The starting design is an antibody Fv set against the PRC barrel domain of the ribosome maturation factor RimM from Leptospira borgpetersenii serovar Hardjo-bovis. All structures and binding outcomes here are model predictions, and experiments might show otherwise.

Target: KDEFYVRDLIGLQAIDEFGKSLNWKLTDIQDNPAHPILVFSKSEEEEILIPFLHVFVGELNLEKKTIVLIQPELWN

Starting design: VH: EVQLVESGGGLVQPGGSLRLSCAASGFTIISSLMHWVRQAPGKGLEWVASIYPLADEEYYADSVKGRFTISADTSKNTAYLQMNSLRAEDTAVYYCARTKRRAMAYWGQGTLVTVSS VL: DIQMTQSPSSLSASVGDRVTITCRASQRYDIGNYLAWYQQKPGKAPKLLIYSASRLNSGVPSRFSGSRSGTDFTLTISSLQPEDFATYYCQQYKSFDSSTFGQGTKVEIK

Co-folded model of the target and the binder:
Amino acid sequence: KDEFYVRDLIGLQAIDEFGKSLNWKLTDIQDNPAHPILVFSKSEEEEILIPFLHVFVGELNLEKKTIVLIQPELWN
Amino acid sequence: EVQLVESGGGLVQPGGSLRLSCAASGFTIISSLMHWVRQAPGKGLEWVASIYPLADEEYYADSVKGRFTISADTSKNTAYLQMNSLRAEDTAVYYCARTKRRAMAYWGQGTLVTVSS
Amino acid sequence: DIQMTQSPSSLSASVGDRVTITCRASQRYDIGNYLAWYQQKPGKAPKLLIYSASRLNSGVPSRFSGSRSGTDFTLTISSLQPEDFATYYCQQYKSFDSSTFGQGTKVEIK
């Protein structure tokens, strides 16, 4: 099943498609009419917004606490 | 350090056009939500438009739909507001702002647009 | 459209006073905790004070606090300081396609 509670997703660490850390942590998920928005942070002052869409988001692993972000060179 | 610098304000006649720029530094606008908020003299704040460049999404207040276009040039890290068919009631200081923690945490200094005959 | 109504429109207070400003979402709209408070001084851009209804933005003094009861939101200044005389705005930001500010509350020296 692909269903997750938002609270279970907070804290996931972003990795690329090869497993390398991107050093972004998922801190919030925001509703949006077109799709949810994943809010990632590195520090108090660094934040990026990633659309929760399959073109940007790959596999989630709750046991390893990771989330794959696709093609980070395009938006990082 | 995050900075937002607006430019392009000025005096324009009703029916005219003007393009505002918001040059951003200290972060990349492609994965950010950017806004224009205006304030008429002596009045409160009014949200005008927002852009989320990564998703290619633009949002407008009803008062400006069809007349204003928000855009971004991610290679220049700059957001724009093209204002057409300007009216006297569009007279305001226009602020550029960036979201952090869902709220508008960073604001530019504002640029004044005066629409007058 | 979600309208945000602030109360009062203006108030006069002395240094040291406790100041309370309220903000209410129009009819039946539940904006959750997606409400911010801003301070603005003449000739300056707004400054974010409170986000998520009650969370203090970095660098903002602890005398500022925010709270929510249903669709009613409150900004409180526990002991007013000289630098706090300004206009205060609430803002709902529940969704990217709609953002609405209250009309503002001017806090003046008594």
């Amino acid at each position: 099943k692909d269903e997750f509670y938002v609270r279970d997703l907070i804290g996931l660490q972003a990795i690329d498609e090869f497993g390398k850390s991107l050093n972004w942590k998922l801190t919030d998920i925001q509703d949006n009419p077109a799709h949810p928005i994943l809010v990632f942070s590195k520090s108090e002052e660094e934040e990026i917004l990633i659309p929760f869409l399959h073109v940007f988001v790959g596999e989630l692993n709750l046991e390893k606490k990771t989330i794959v972000l696709i093609q980070p060179e395009l938006w990082n | 350090e995050v900075q937002l610098v607006e430019s392009g304000g000025g005096l324009v006649q009703p029916g005219g056009s003007l393009r505002l720029s918001c040059a951003a530094s200290g972060f990349t606008i492609i994965s950010s939500l950017m806004h224009w908020v205006r304030q008429a003299p002596g009045k409160g704040l009014e949200w005008v438009a927002s852009i989320y460049p990564l998703a290619d999404e633009e949002y407008y207040a009803d008062s400006v739909k069809g007349r204003f276009t928000i855009s971004a040039d991610t290679s220049k890290n700059t957001a724009y507001l093209q204002m057409n068919s300007l009216r006297a009631e569009d007279t305001a200081v226009y602020y550029c702002a960036r979201t952090k923690r869902r709220a508008m945490a960073y604001w530019g200094q504002g640029t004044l647009v005066t629409v007058s005959s | 459209d979600i309208q945000m109504t602030q109360s009062p429109s203006s108030l006069s207070a002395s240094v040291g006073d406790r100041v309370t400003i309220t903000c209410r979402a129009s009819q039946r709209y539940d904006i959750g905790n997606y409400l911010a408070w801003y301070q603005q001084k003449p000739g300056k851009a707004p400054k974010l004070l409170i986000y998520s209804a009650s969370r203090l933005n970095s660098g903002v003094p602890s005398r500022f606090s925010g709270s929510r009861s249903g669709t009613d939101f409150t900004l409180t200044i526990s002991s007013l300081q000289p630098e706090d005389f300004a206009t205060y705005y609430c803002q709902q930001y529940k969704s990217f396609d709609s953002s609405t500010f209250g009309q503002g509350t001017k806090v003046e020296i008594k």

Numbering runs sequentially along each chain, with no antibody scheme. Heavy Ile30, Ser31, Tyr52 and Leu54 cover a largely hydrophobic target surface, formed by the Ile48 to Pro51 strand with Ile37, Phe56 and Trp75. Heavy Glu57 meets target His35, basic residues of CDR-H3 reach target Asp28, Glu44 and Glu47, and light Phe96 rests on target Gln30, Asn32 and Ile37. Each design is compared with the reference, the best so far, beginning with this one.

Problem: Is it correct to say that heavy Y52D outperforms the reference in predicted binding?

Solution: Incorrect; it underperforms badly. In CDR-H2, Tyr52 lies against target Ile37, Leu49 and Pro51 and hydrogen-bonds to the backbone of Leu49 and Ile50. With aspartate, no reliable pose emerges, probably because a short, charged group cannot replace a ring on this greasy surface.

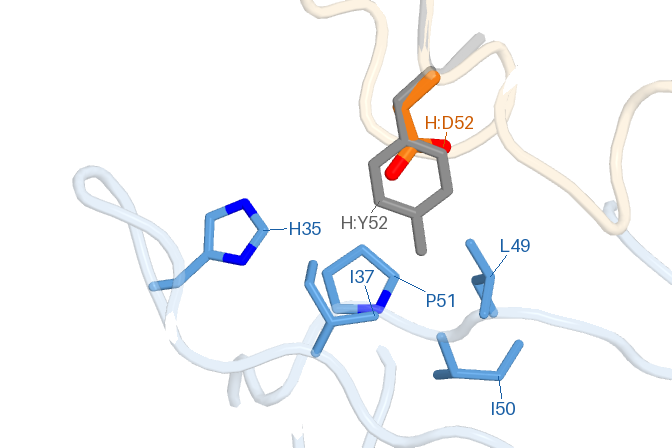
Heavy Y52D overlaid on the reference pose near target Ile37, Leu49 and Pro51, with the old side chain gray, the new one orange and target residues blue. Only one of the repeated predictions is pictured each time, with dashes for its possible hydrogen bonds; the text goes by what most predictions agree on, which may be fewer bonds.

Problem: Are heavy L54N, heavy R102K and light D97S together harmful or helpful?

Solution: Very harmful, by prediction. Heavy Leu54 nestles among target Ile50, Pro51, Phe56 and Trp75, heavy Arg102 forms a salt bridge with target Asp28, and light Asp97 grazes target Pro33. The new design finds no dependable placement. Making position 54 polar is a plausible cause, but the swaps cannot be separated.

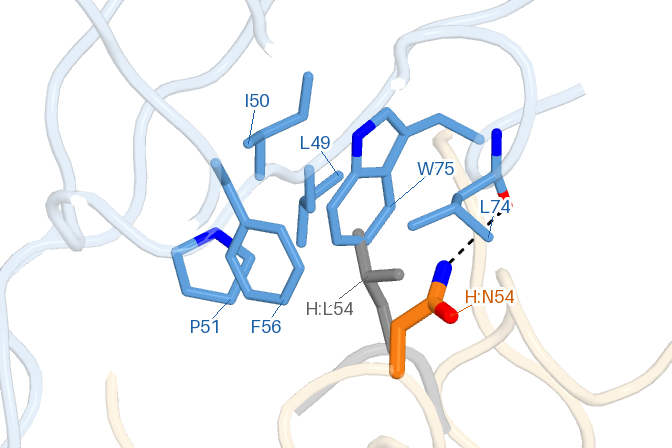
Heavy L54N beside target Ile50, Pro51, Phe56 and Trp75.

Problem: Does combining heavy S31R, heavy R101Q and light Y93W improve predicted binding?

Solution: No, it is a large regression. Heavy Arg31 keeps serine's contacts and adds packing on target Ile50, Leu74 and Trp75, while heavy Gln101 gives up the salt bridge to target Glu44. Light position 93 stays clear of the target. The lost charge pair or the bulk at 31 may outweigh the extra contacts.

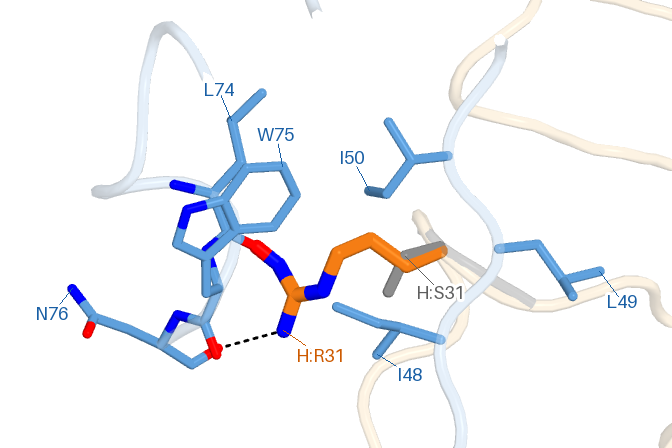
Heavy S31R with target Ile48, Leu49, Ile50, Leu74 and Trp75.

Problem: Is it correct that heavy Y59T outperforms the reference?

Solution: Incorrect; it is predicted to bind far worse. Tyr59 only brushes target Asn32, and threonine makes no lasting contact. Yet the pose shifts, and heavy Ser31 loses both its packing on target Ile48 and its backbone bond to Leu49. The ring may help support the binding loops.

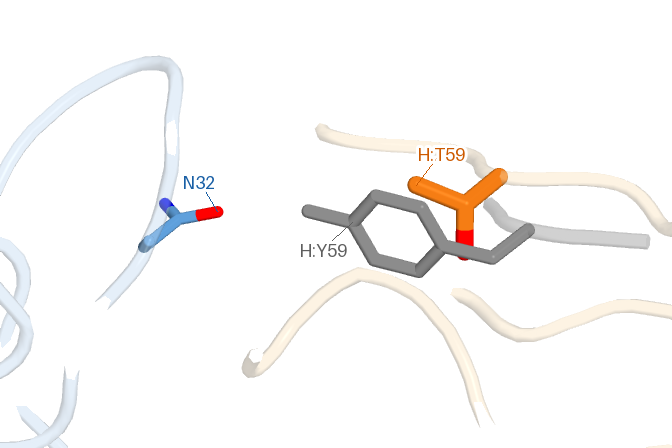
Heavy Y59T near target Asn32.

Problem: Is light K94Y harmful or helpful?

Solution: Harmful, the prediction suggests. Neither lysine nor tyrosine at this CDR-L3 position touches the target consistently, so contacts do not explain the decline.

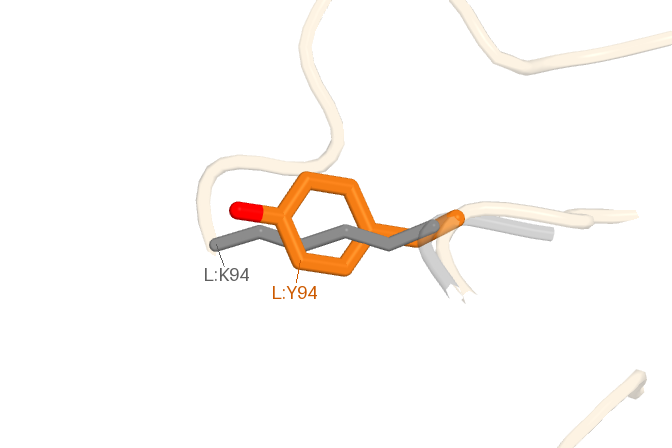
Light K94Y, with no target residue close enough to draw.

Problem: Does heavy L33F represent an improvement in predicted binding?

Solution: No, a severe regression. Leu33 in CDR-H1 just reaches target Leu49, and phenylalanine leaves the complex without a trustworthy pose. There may be no room for a rigid ring.

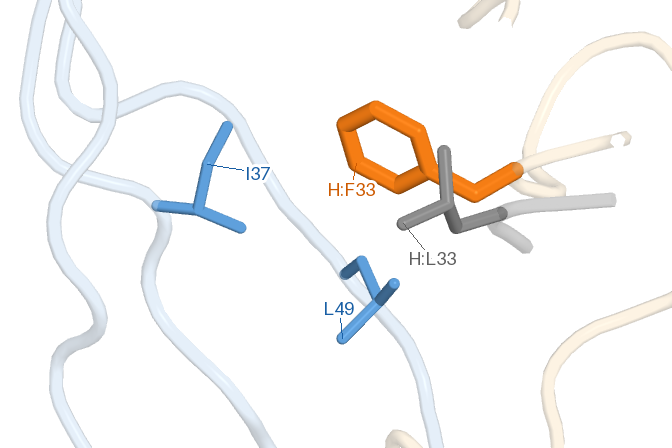
Heavy L33F near target Ile37 and Leu49.

Problem: Can we say that heavy S32G outperforms the reference?

Solution: We cannot; it underperforms in the model. Both residues merely skim target Leu49. Some contacts appear elsewhere, but heavy Ser31, Arg98 and Lys100 lose hydrogen bonds to the target backbone. Glycine may loosen CDR-H1.

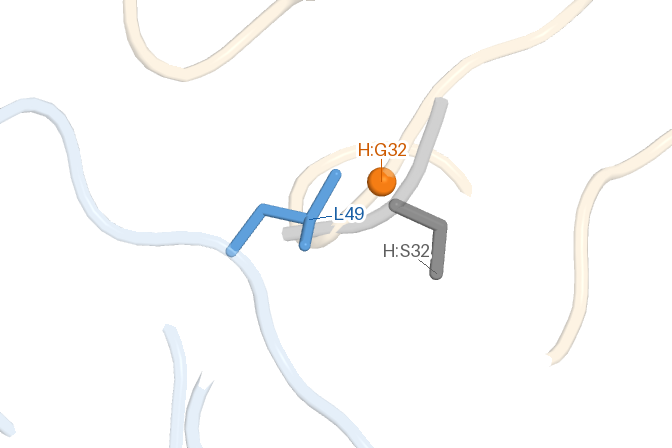
Heavy S32G next to target Leu49.

Problem: Is heavy E57D harmful or helpful?

Solution: Apparently harmful to predicted binding. Like glutamate, aspartate packs against and hydrogen-bonds to target His35, but the pose moves and the backbone bond between heavy Ser31 and target Leu49 breaks. Being one carbon shorter, it may pull the antibody out of register to reach the histidine.

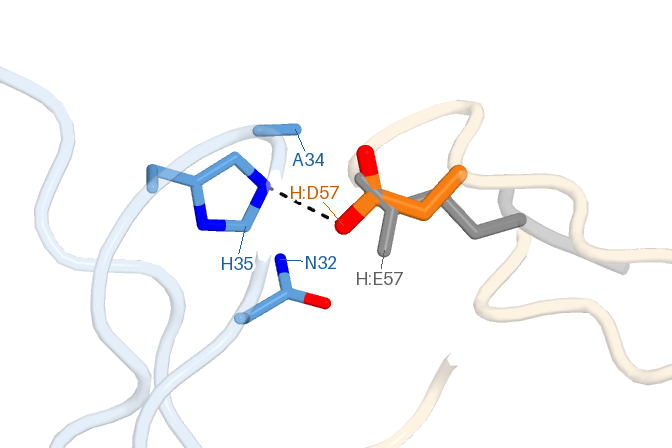
Heavy E57D with target Asn32, Ala34 and His35.

Problem: Does heavy E57R improve on the reference?

Solution: No, it brings a steep predicted regression. Where glutamate holds target His35, arginine yields no credible pose. Both length and charge seem to matter at this position.

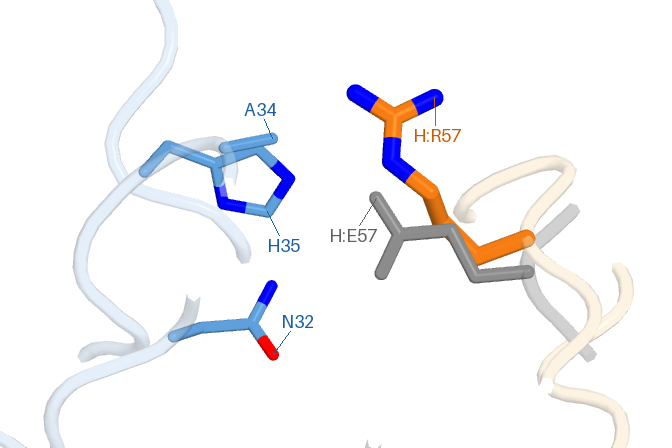
Heavy E57R with target Asn32, Ala34 and His35.

Problem: Is it correct that heavy L54D outperforms the reference in predicted binding?

Solution: Incorrect; it falls far short. The model cannot settle on a pose once aspartate replaces the leucine packed against target Ile50, Pro51, Phe56 and Trp75. As with the earlier design carrying asparagine here, the likely difficulty is burying a polar group without partners.

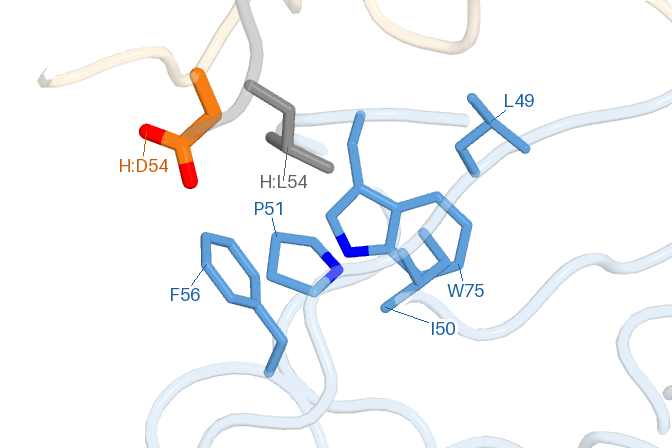
Heavy L54D overlaid on the reference pose, near target Ile50, Pro51, Phe56 and Trp75.

Problem: Is light D97N harmful or helpful?

Solution: Helpful, by prediction, and this design becomes the reference. Asp97 grazes target Pro33, while asparagine makes no persistent contact, so no new interaction explains the gain. Shedding a negative charge near an acidic target may contribute.

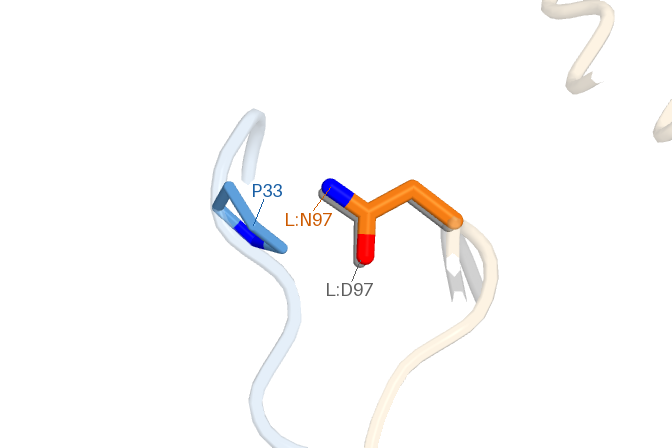
Light D97N near target Pro33.

Problem: Does light F96W represent an improvement?

Solution: No; predicted binding is neither better nor worse, and phenylalanine stays. In this reference, Phe96 leans on target Asn32 and Ile37. Tryptophan keeps Ile37, trades Asn32 for Leu49 and hydrogen-bonds to Gln30, seemingly an even exchange.

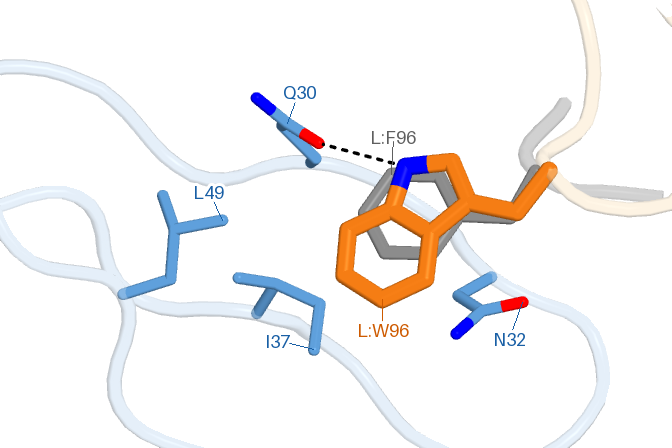
Light F96W among target Gln30, Asn32, Ile37 and Leu49.

Problem: Is it correct that heavy S31I outperforms the reference?

Solution: Incorrect; it is expected to underperform. Serine sits against target Ile48 and pairs backbone to backbone with Leu49. Isoleucine loses both as the pose shifts, and only skims target Leu74 and Trp75. Its branched side chain probably keeps the two backbones apart.

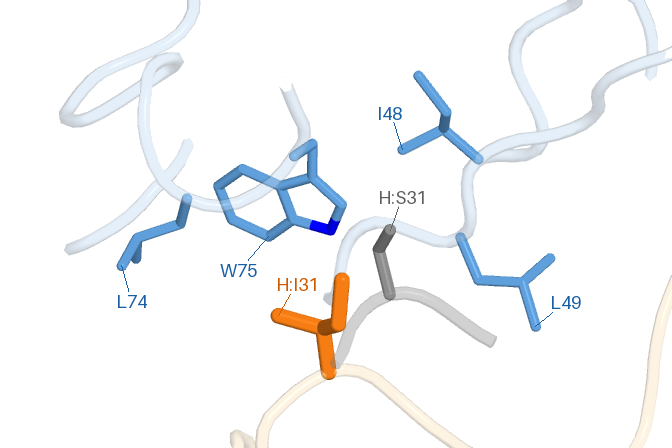
Heavy S31I with target Ile48, Leu49, Leu74 and Trp75.

Problem: Is heavy Y106R harmful or helpful?

Solution: Harmful, in the model. Tyr106 of CDR-H3 hydrogen-bonds to target Glu45 in the current reference. Arginine makes that a salt bridge, but heavy Arg102 loses its bond to the backbone of target Ile29. The new charge pair may not repay the disturbance to the loop.

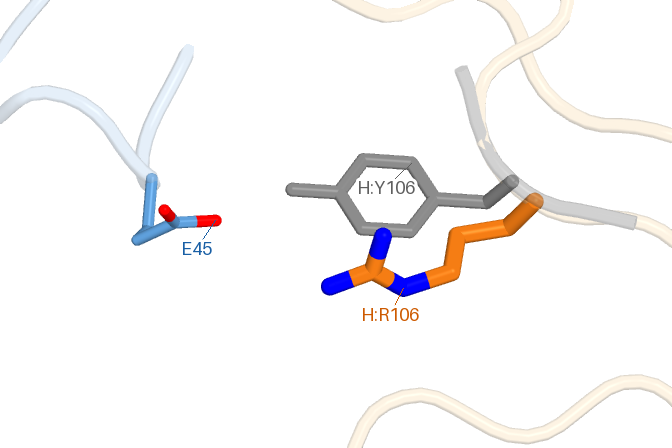
Heavy Y106R beside target Glu45.

Problem: Does light F96H improve predicted binding?

Solution: No; it is about level, and the reference stands. Histidine preserves the packing on target Asn32 and Ile37 and adds a hydrogen bond to Asn32. This partly polar site appears to accept several kinds of ring.

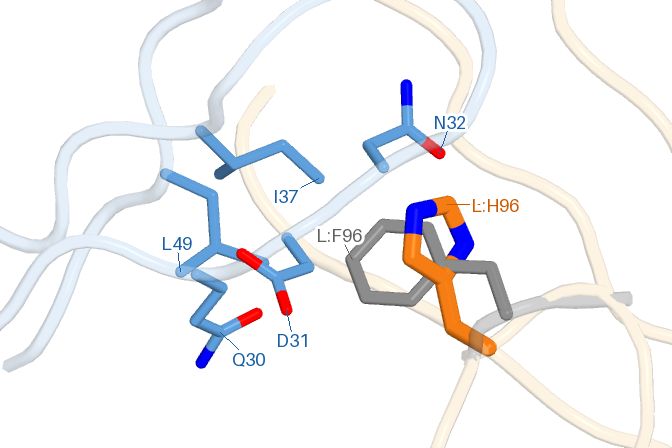
Light F96H among target Gln30, Asn32, Ile37 and Leu49.

Problem: Is it correct that heavy Y52F outperforms the reference in predicted binding?

Solution: Correct; it outperforms the reference and replaces it, with light D97N carried along. Phenylalanine gives up tyrosine's hydrogen bonds to the target backbone, keeps the packing on Ile37, Leu49 and Pro51, and adds Ile50. Heavy Ala55 also settles on target Pro51. Set beside Y52D, this suggests that the ring matters and the hydroxyl is dispensable.

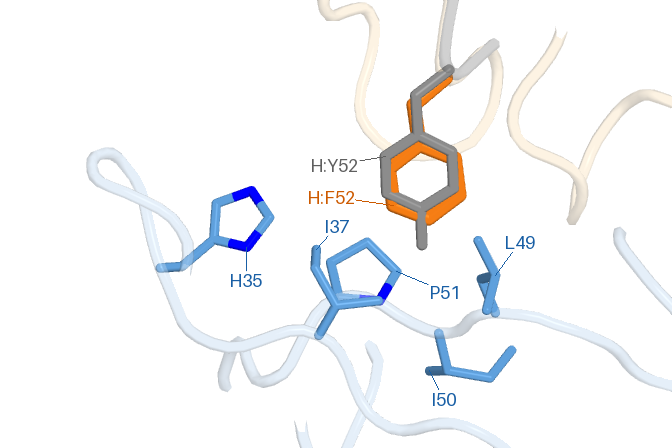
Heavy Y52F against target Ile37, Leu49, Ile50 and Pro51.

Problem: Are heavy S31A, heavy K100V and light F96W together harmful or helpful?

Solution: Helpful, the prediction indicates, and all three are kept. Heavy Ala31 retains target Ile48 and the backbone bond to Leu49, and adds packing on Trp75. Heavy Val100 still rests on target Glu47 but lacks lysine's bond to the Glu44 backbone. Light Trp96 exchanges target Gln30 for Leu49, while the recent contacts of heavy Phe52 with Ile50 and Ala55 with Pro51 disappear. F96W alone was neutral in an earlier reference, but no single swap can be credited here.

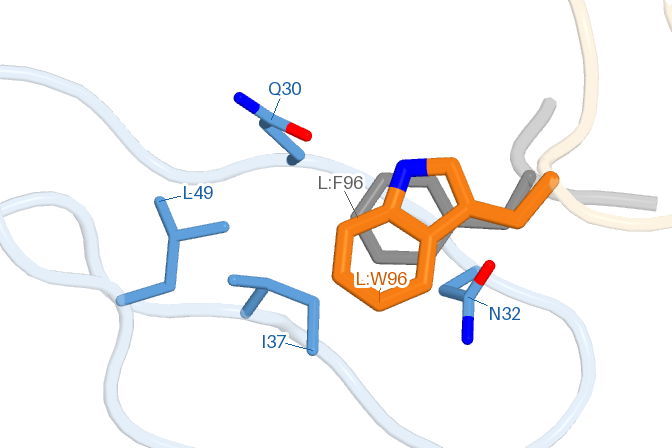
Light F96W with target Gln30, Asn32, Ile37 and Leu49.

This last design is the best overall. It carries heavy S31A, Y52F and K100V with light F96W and D97N, has a confidently modelled interface, and is predicted to bind far better than the start.

Final design: VH: EVQLVESGGGLVQPGGSLRLSCAASGFTIIASLMHWVRQAPGKGLEWVASIFPLADEEYYADSVKGRFTISADTSKNTAYLQMNSLRAEDTAVYYCARTVRRAMAYWGQGTLVTVSS VL: DIQMTQSPSSLSASVGDRVTITCRASQRYDIGNYLAWYQQKPGKAPKLLIYSASRLNSGVPSRFSGSRSGTDFTLTISSLQPEDFATYYCQQYKSWNSSTFGQGTKVEIK

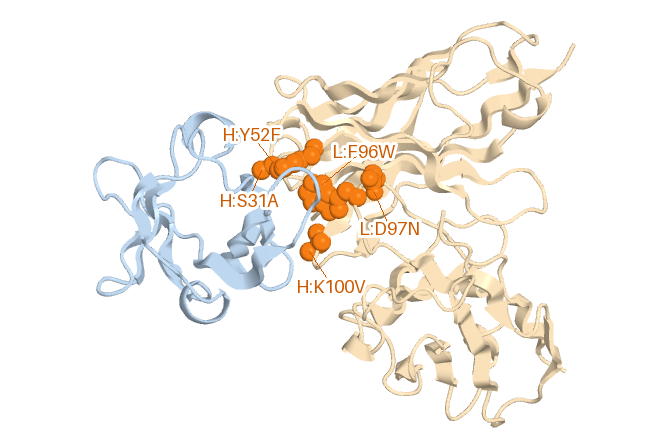
The whole final complex, with the target pale blue, the binder pale orange and side chains that differ from the start as orange spheres.

What does this target want? The predictions favor nonpolar cover for its hydrophobic surface: phenylalanine at heavy 52, leucine at heavy 54, and heavy Ile30 against target Leu74 and Trp75. Heavy 31 does best small, so that its backbone can pair with target Leu49. Around this core, the favored design keeps heavy Glu57 on target His35, and heavy Arg98, Arg101, Arg102 and Tyr106 facing the target's acidic residues and nearby backbone. Light 96 accepts various aromatic rings, and light 97 does better with asparagine than aspartate.

The predictions argue against aspartate at heavy 52, polar groups at heavy 54, bulk at heavy 31 or 33, and shortening Glu57 or reversing its charge. They also favor leaving heavy Ser32, heavy Tyr59 and light Lys94 in place, although these make little or no contact with the target.